Minibinder variants against a HigA family antitoxin

The starting design is an 81-residue, four-helix minibinder that sits against a bacterial HigA family addiction module antitoxin, covering a loop and the helices beside it. All structures and binding outcomes here are computed, and none has been measured.

Target sequence: MIEINRSFTPDWVSPPGDTIADLLEELNWTEAQLAEQLGFAANHVSLLINGKAAINEEIALKLERILGSTAAFWLNRETQYQAGLTRIEAENYKTEYSPVQA

Starting design: PSEYEKALLKYKRIMEYRREKHEGKTGLVYQIVIELIEEYLENLDSPEVREKFLNLLKSAYDREGDMIYEKMIEEVEEANN

Co-folded model of the target and the binder:
């Protein structure tokens, strides 16, 4: 018998926003101050920090300039986060109903 | 406490803050890291505890690439040069 749940790559996914929040605390910056630097509304920064808005190439370049590290770092973290979310969504979809297709 | 111990305590506080923001398995992972920091702080002279801590940090860094794990690895490896 094969264990189907061997793809237990953890449900745990950490958003790149955890690192953003750490850096803001070191700078003693508010989310509003970061929003000002990024040219965004404050709620957009809140969504980035909570992993509910994506880090695209434009945002990654701004984060490199404003918070440091590299644009590649920010993009790679976002890619890993999105992959984790997609896996979790697929697991939830299978639990609620079978995929119909193909 | 030494400057090294202060750095480890800083990382512990960062992980505690992260744990408080997360439910489920993400928070559990942060809790595991917290417990290993605590164990290492109580056993700074133990090569076994140090290697256990480093192995977890390297595994987490390999899986997620999170800056916090890289920083902790550097802190621990620099102290033992």
């Amino acid at each position: 018998m094969i264990e189907i749940n061997r793809s237990f790559t953890p449900d745990w996914v950490s958003p790149p926003g955890d690192t953003i929040a750490d850096l803001l605390e070191e700078l003693n910056w508010t989310e509003a101050q970061l929003a000002e630097q990024l040219g965004f509304a404050a709620n957009h920064v809140s969504l980035l920090i909570n992993g509910k808005a994506a880090i695209n190439e434009e945002i990654a370049l701004k984060l490199e300039r404003i918070l440091g590290s590299t644009a590649a770092f920010w993009l790679n973290r976002e890619t890993q986060y999105q992959a984790g979310l997609t896996r979790i969504e697929a697991e939830n979809y299978k639990t609620e109903y079978s995929p119909v297709q193909a | 406490p030494s400057e090294y111990e202060k750095a480890l305590l800083k990382y512990k506080r960062i992980m505690e803050y992260r744990r408080e923001k997360h439910e489920g398995k993400t928070g559990l992972v942060y809790q595991i890291v917290i417990e290993l920091i605590e164990e290492y702080l109580e056993n700074l002279d133990s090569p076994e505890v140090r290697e256990k801590f480093l192995n977890l940090l390297k595994s987490a860094y390999d899986r997620e690439g999170d800056m916090i794990y890289e920083k902790m690895i550097e802190e621990v490896e620099e102290a033992n040069n």

From binder helix 1, I14 rests on target D22, while R18 lies against target D18 and forms a salt bridge with D22. Binder H22 and Y30 both hydrogen-bond to target D18. Binder K25, T26, V29 and E64 follow the target loop from D11 to S14, and binder D66 and M67 cover the patch formed by target T19, F73 and R77. Each mutant is made from, and compared with, the template, meaning the best design so far.

Mutant 1. G65K/M67G is expected to be a much weaker binder. In the template, G65, in the loop before helix 4, grazes target F73 and R77, and M67 on helix 4 lies against target T19 and F73. The mutant has no reliable pose. Losing the methionine's nonpolar contact could be responsible, as could placing a positive lysine near target R77.

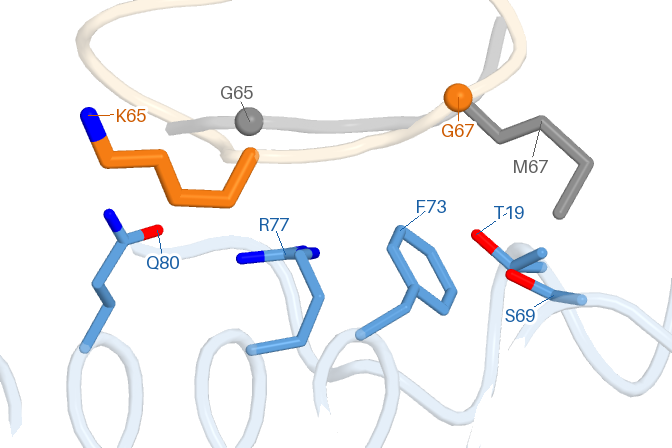
G65K/M67G overlaid on the template's pose, with old side chains in gray, new ones in orange and target T19, F73 and R77 in blue. Each close-up shows one of several predicted models, with close polar atoms joined by dashes; the text counts only contacts that most of the models share.

Mutant 2. M67Y is predicted to be harmful. The methionine's packing on target T19 and F73 gives way to an uncertain pose. A rigid aromatic ring may suit this patch less well than a flexible chain.

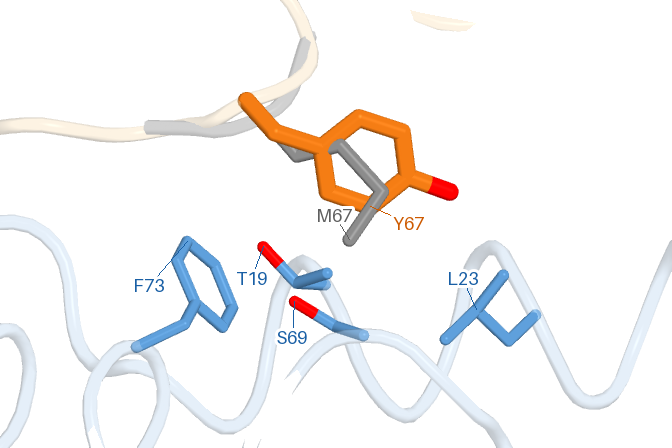
M67Y laid onto the template's pose, beside target T19, L23, S69 and F73.

Mutant 3. E64L/G65L is far less likely to bind, by the model. E64, at the end of binder helix 3, hydrogen-bonds to target W12 and S14, which a leucine side chain cannot do. Replacing G65 may also strain the adjoining loop. The mutant cannot be placed with confidence, so both explanations are inferences.

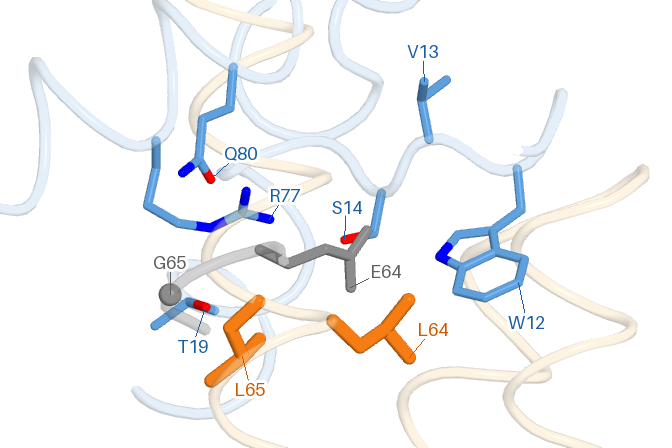
E64L/G65L superimposed on the template's pose, near target W12, S14, T19 and R77.

Mutant 4. R63E/D66N is predicted to be very harmful. Binder R63 on helix 3 only brushes target P10, W12 and Q80, whereas loop residue D66 hydrogen-bonds to target T19 and pairs with target R77. Neutral asparagine would forfeit that salt bridge, but no dependable pose emerges, and the charge reversal at 63 may share the blame.

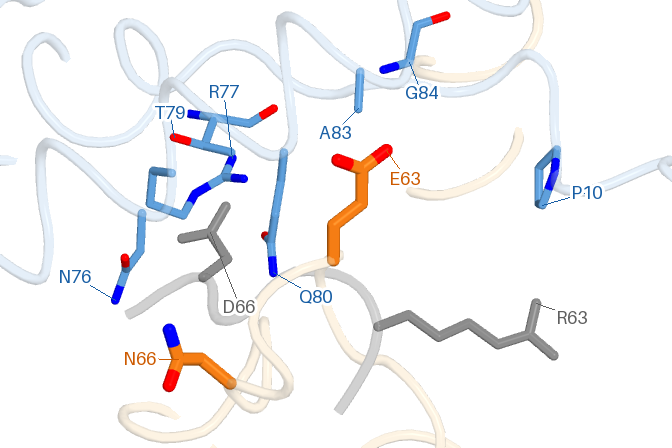
R63E/D66N overlaid on the template's pose, with target P10, R77 and Q80.

Mutant 5. L56F is expected to be a stronger binder and becomes the template. Neither leucine nor phenylalanine at this helix 3 position keeps a steady contact with the target, although nearby binder A60 now rests on target W12. The larger ring may adjust how the helix sits, an indirect effect that the contacts cannot establish.

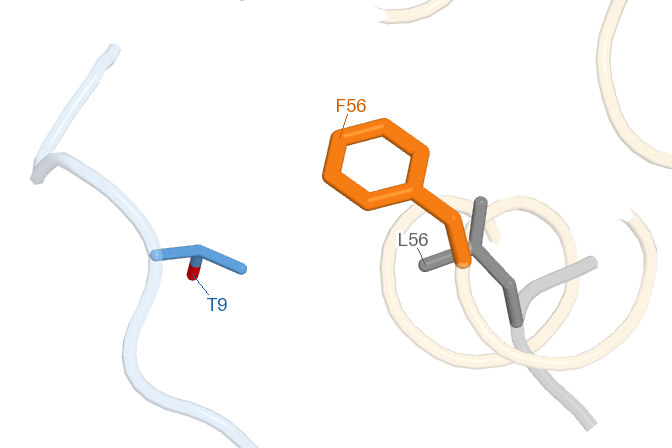
L56F, shown with target T9.

Mutant 6. Y17R/K25G is predicted to be helpful, and both replacements are carried forward. On helix 1, Y17 has no lasting target contact, but R17 lies along target E25 and forms a salt bridge with it. On helix 2, K25 packs against target D11 and W12, which G25 merely skims. The new charge pair plausibly outweighs the lost packing, though neither replacement is tested alone.

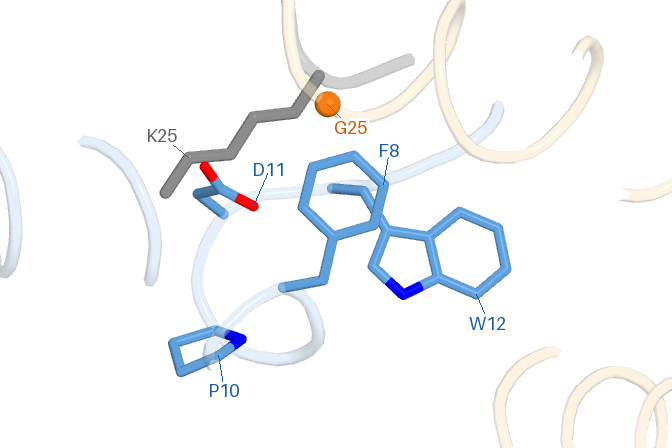
K25G beside target F8, P10, D11 and W12.

Mutant 7. With I14L/K21R, the design is far more likely to bind, by the model, and becomes the template. Both positions are on helix 1. L14 keeps isoleucine's contact with target D22 and also reaches target E25. Where K21 hardly meets target A21 and I49, R21 packs against I49 and forms a salt bridge with target D18. Binder K71 also gains a salt bridge to target E26. A closer match to this acidic target helix probably explains the gain, which belongs to the pair jointly.

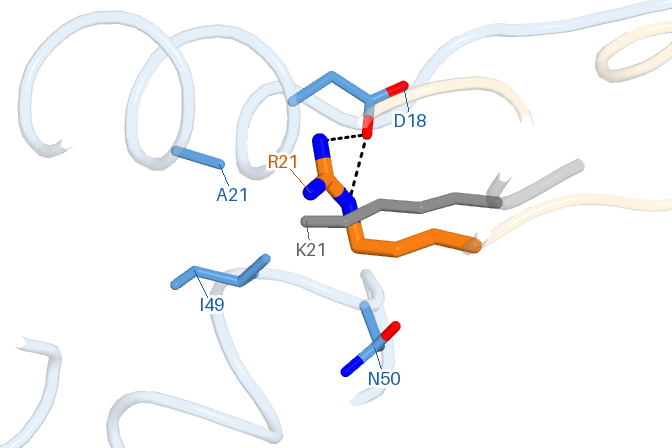
K21R among target D18, A21, I49 and N50.

Mutant 8. R63W is expected to give a much weaker binder. In the current template, R63 packs against target W12 and hydrogen-bonds to its backbone, despite lying near the positive target residues R6 and R87. Tryptophan removes that repulsion and contacts target T9 and W12, but loses the hydrogen bond. The bond appears to be worth more than the added packing.

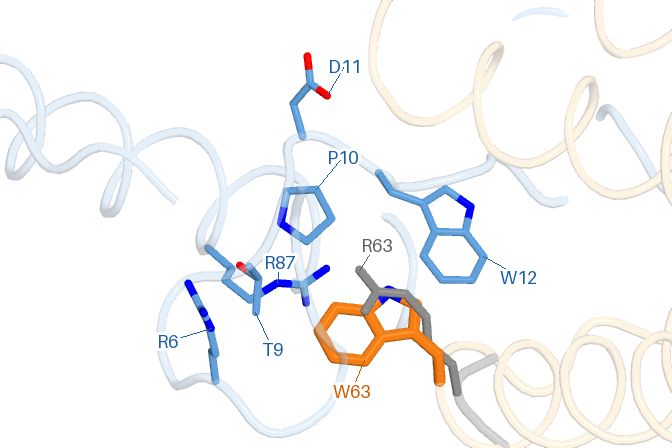
R63W with target R6, T9, W12 and R87.

Mutant 9. Y30H is predicted to be very harmful. From helix 2, Y30 hydrogen-bonds to target S14 and D18, while the shorter histidine scarcely reaches either. Binder R63 also loses its bond to the target W12 backbone. New contacts from binder R18 to target S14 and from binder D66 to target R77 do not seem to compensate.

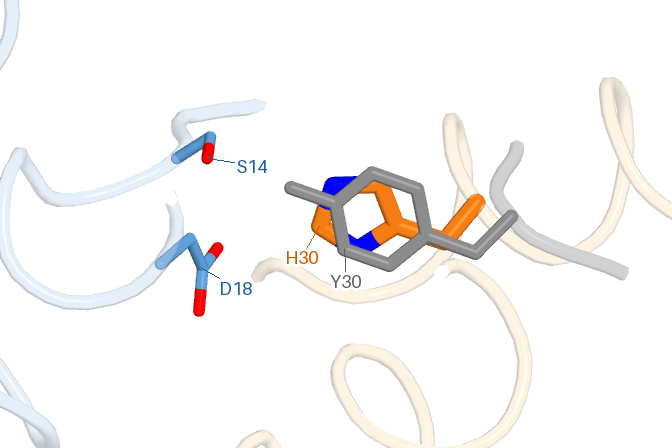
Y30H next to target S14 and D18.

Mutant 10. By the model, H22F/K71E is much less likely to bind. In the loop after helix 1, F22 retains histidine's packing on target P15 and D18 but cannot hydrogen-bond to the aspartate. On helix 4, E71 loses the salt bridge to target E26. Each replacement removes a partner for a target carboxylate, so either could be costly.

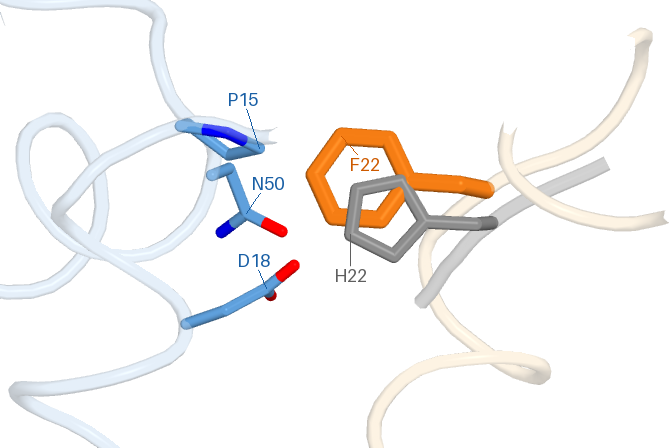
H22F with target P15, D18 and N50.

Mutant 11. A far weaker binder is expected from V29W/E64W. On helix 2, W29 rests on target W12 as valine does. W64 spreads over target W12, V13 and S14 but gives up glutamate's hydrogen bonds to S14. Binder D66 picks up a bond to that serine, while Y30 loses its own and R63 loses its bond to target W12. The added bulk seems to disturb this polar network.

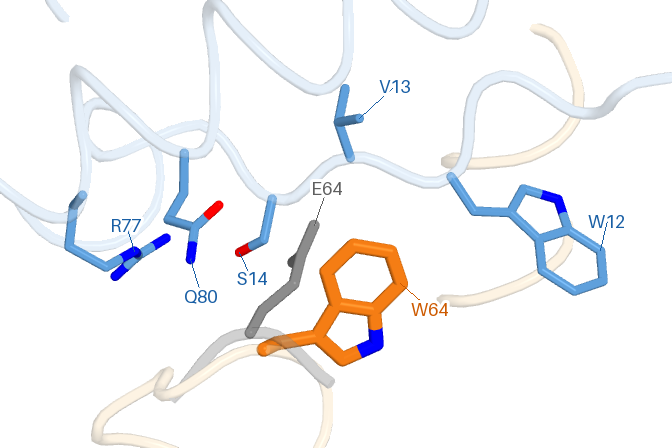
E64W alongside target W12, V13, S14, R77 and Q80.

Mutant 12. M67Y, now made on the current template, is less likely to bind, by the model. Tyrosine contacts target T19 and F73 just as methionine does, but binder K71, one turn along, loses its salt bridge to target E26. The ring may nudge helix 4 out of position, consistent with the poorer fit inferred for mutant 2.

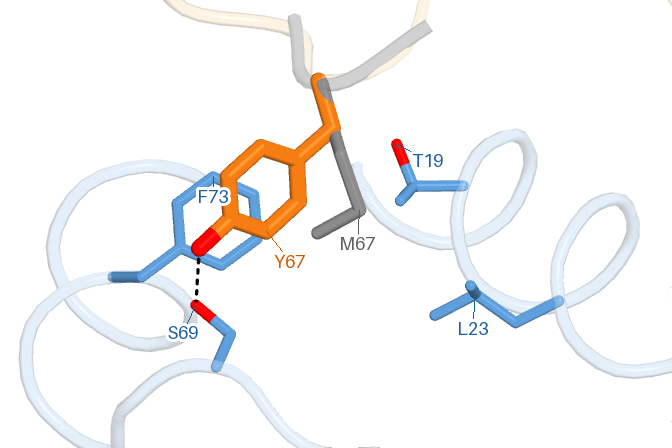
M67Y with target T19, L23, S69 and F73.

Mutant 13. R18N/K71L is predicted to be highly harmful. In the template, R18 pairs with target D22 and K71 with target E26. Both replacements are neutral, and the mutant finds no trustworthy pose, probably because two charges facing the acidic helix disappear together.

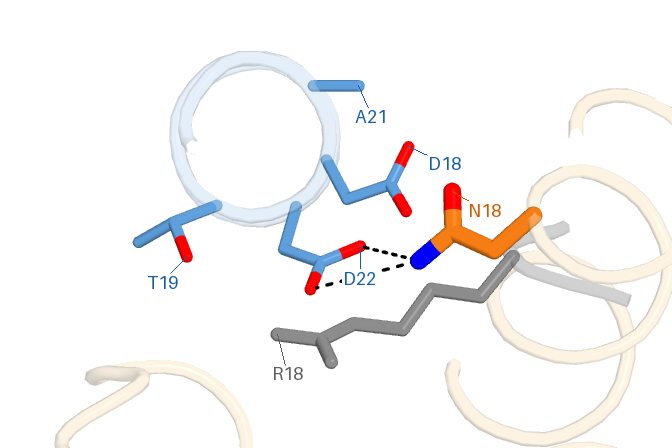
R18N near target D18, T19, A21 and D22.

Mutant 14. Y69I is expected to be a much weaker binder. Y69 on helix 4 only grazes target W12, and I69 has no steady contact, so direct packing explains little. Binder I68 gains contact with target D22, while R63 loses its bond to the target W12 backbone. The tyrosine may help hold its binder neighbours in place.

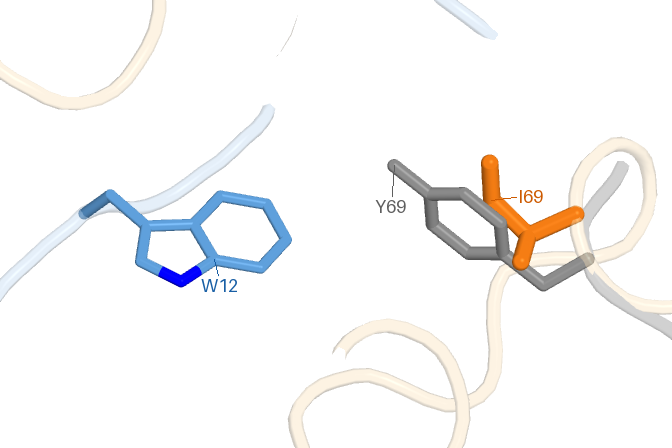
Y69I, shown with target W12.

Mutant 15. R63M/I68S leaves the design far less likely to bind, by the model. M63 touches target I4, N5, R6 and W12 but lacks arginine's bond to the W12 backbone, and binder Y30 loses its bond to target S14. Position 68 on helix 4 only skims target D22 with either side chain. As in mutant 8, packing seems a poor substitute for the hydrogen bond, though I68S may contribute.

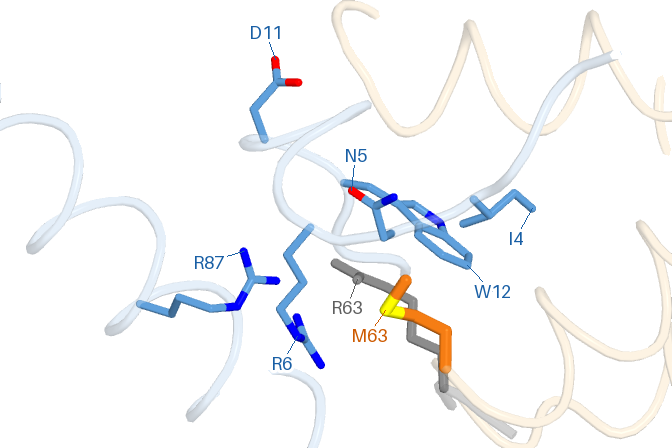
R63M among target I4, N5, R6 and W12.

Mutant 16. L14V/K52H is predicted to be very harmful. The shorter valine keeps contact with target D22 but no longer reaches target E25. H52 on helix 3 touches target M1, where lysine has no steady partner. Binder R13 and K71 lose their salt bridges to target E25 and E26, and binder D66 loses its bond to target T19. This suggests a shift across the interface that cannot be assigned to one replacement.

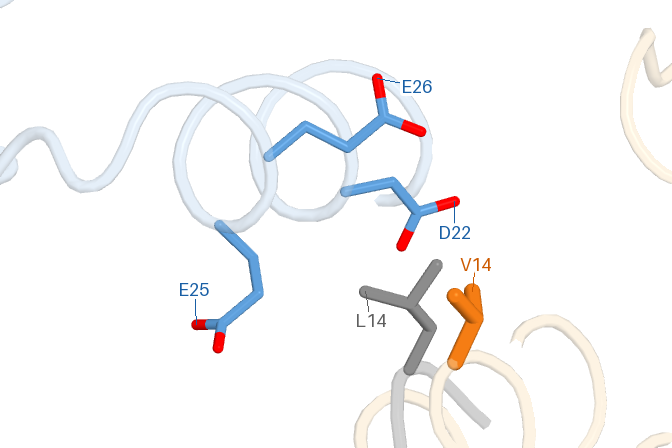
L14V facing target D22, E25 and E26.

The best design is mutant 7, which carries I14L/Y17R/K21R/K25G/L56F. It is expected to be a much stronger binder than the starting design, and its interface is predicted with confidence.

Final design: PSEYEKALLKYKRLMERRRERHEGGTGLVYQIVIELIEEYLENLDSPEVREKFLNFLKSAYDREGDMIYEKMIEEVEEANN

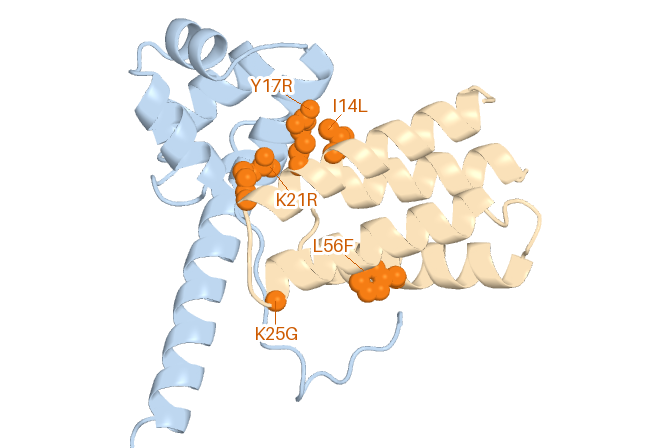
The final complex, with the target in pale blue, the binder in pale orange and side chains that differ from the start as orange spheres.

The predictions favor positive side chains along the target's acidic helix: binder R21 for target D18, R18 for D22, R13 and R17 for E25, and K10 and K71 for E26, with L14 packed among them. They also favor well-placed hydrogen bonds, from binder H22 and Y30 to target D18, Y30 and E64 to target S14, and R63 to the target W12 backbone. The patch at target T19, F73 and R77 is best served by acidic D66 and flexible, nonpolar M67. Binder F56 and Y69 are preferred despite little direct contact. By the model, the changes to avoid are trading these polar bonds for hydrophobic bulk, removing charges that pair with the target, shortening Y30 and putting tyrosine at 67.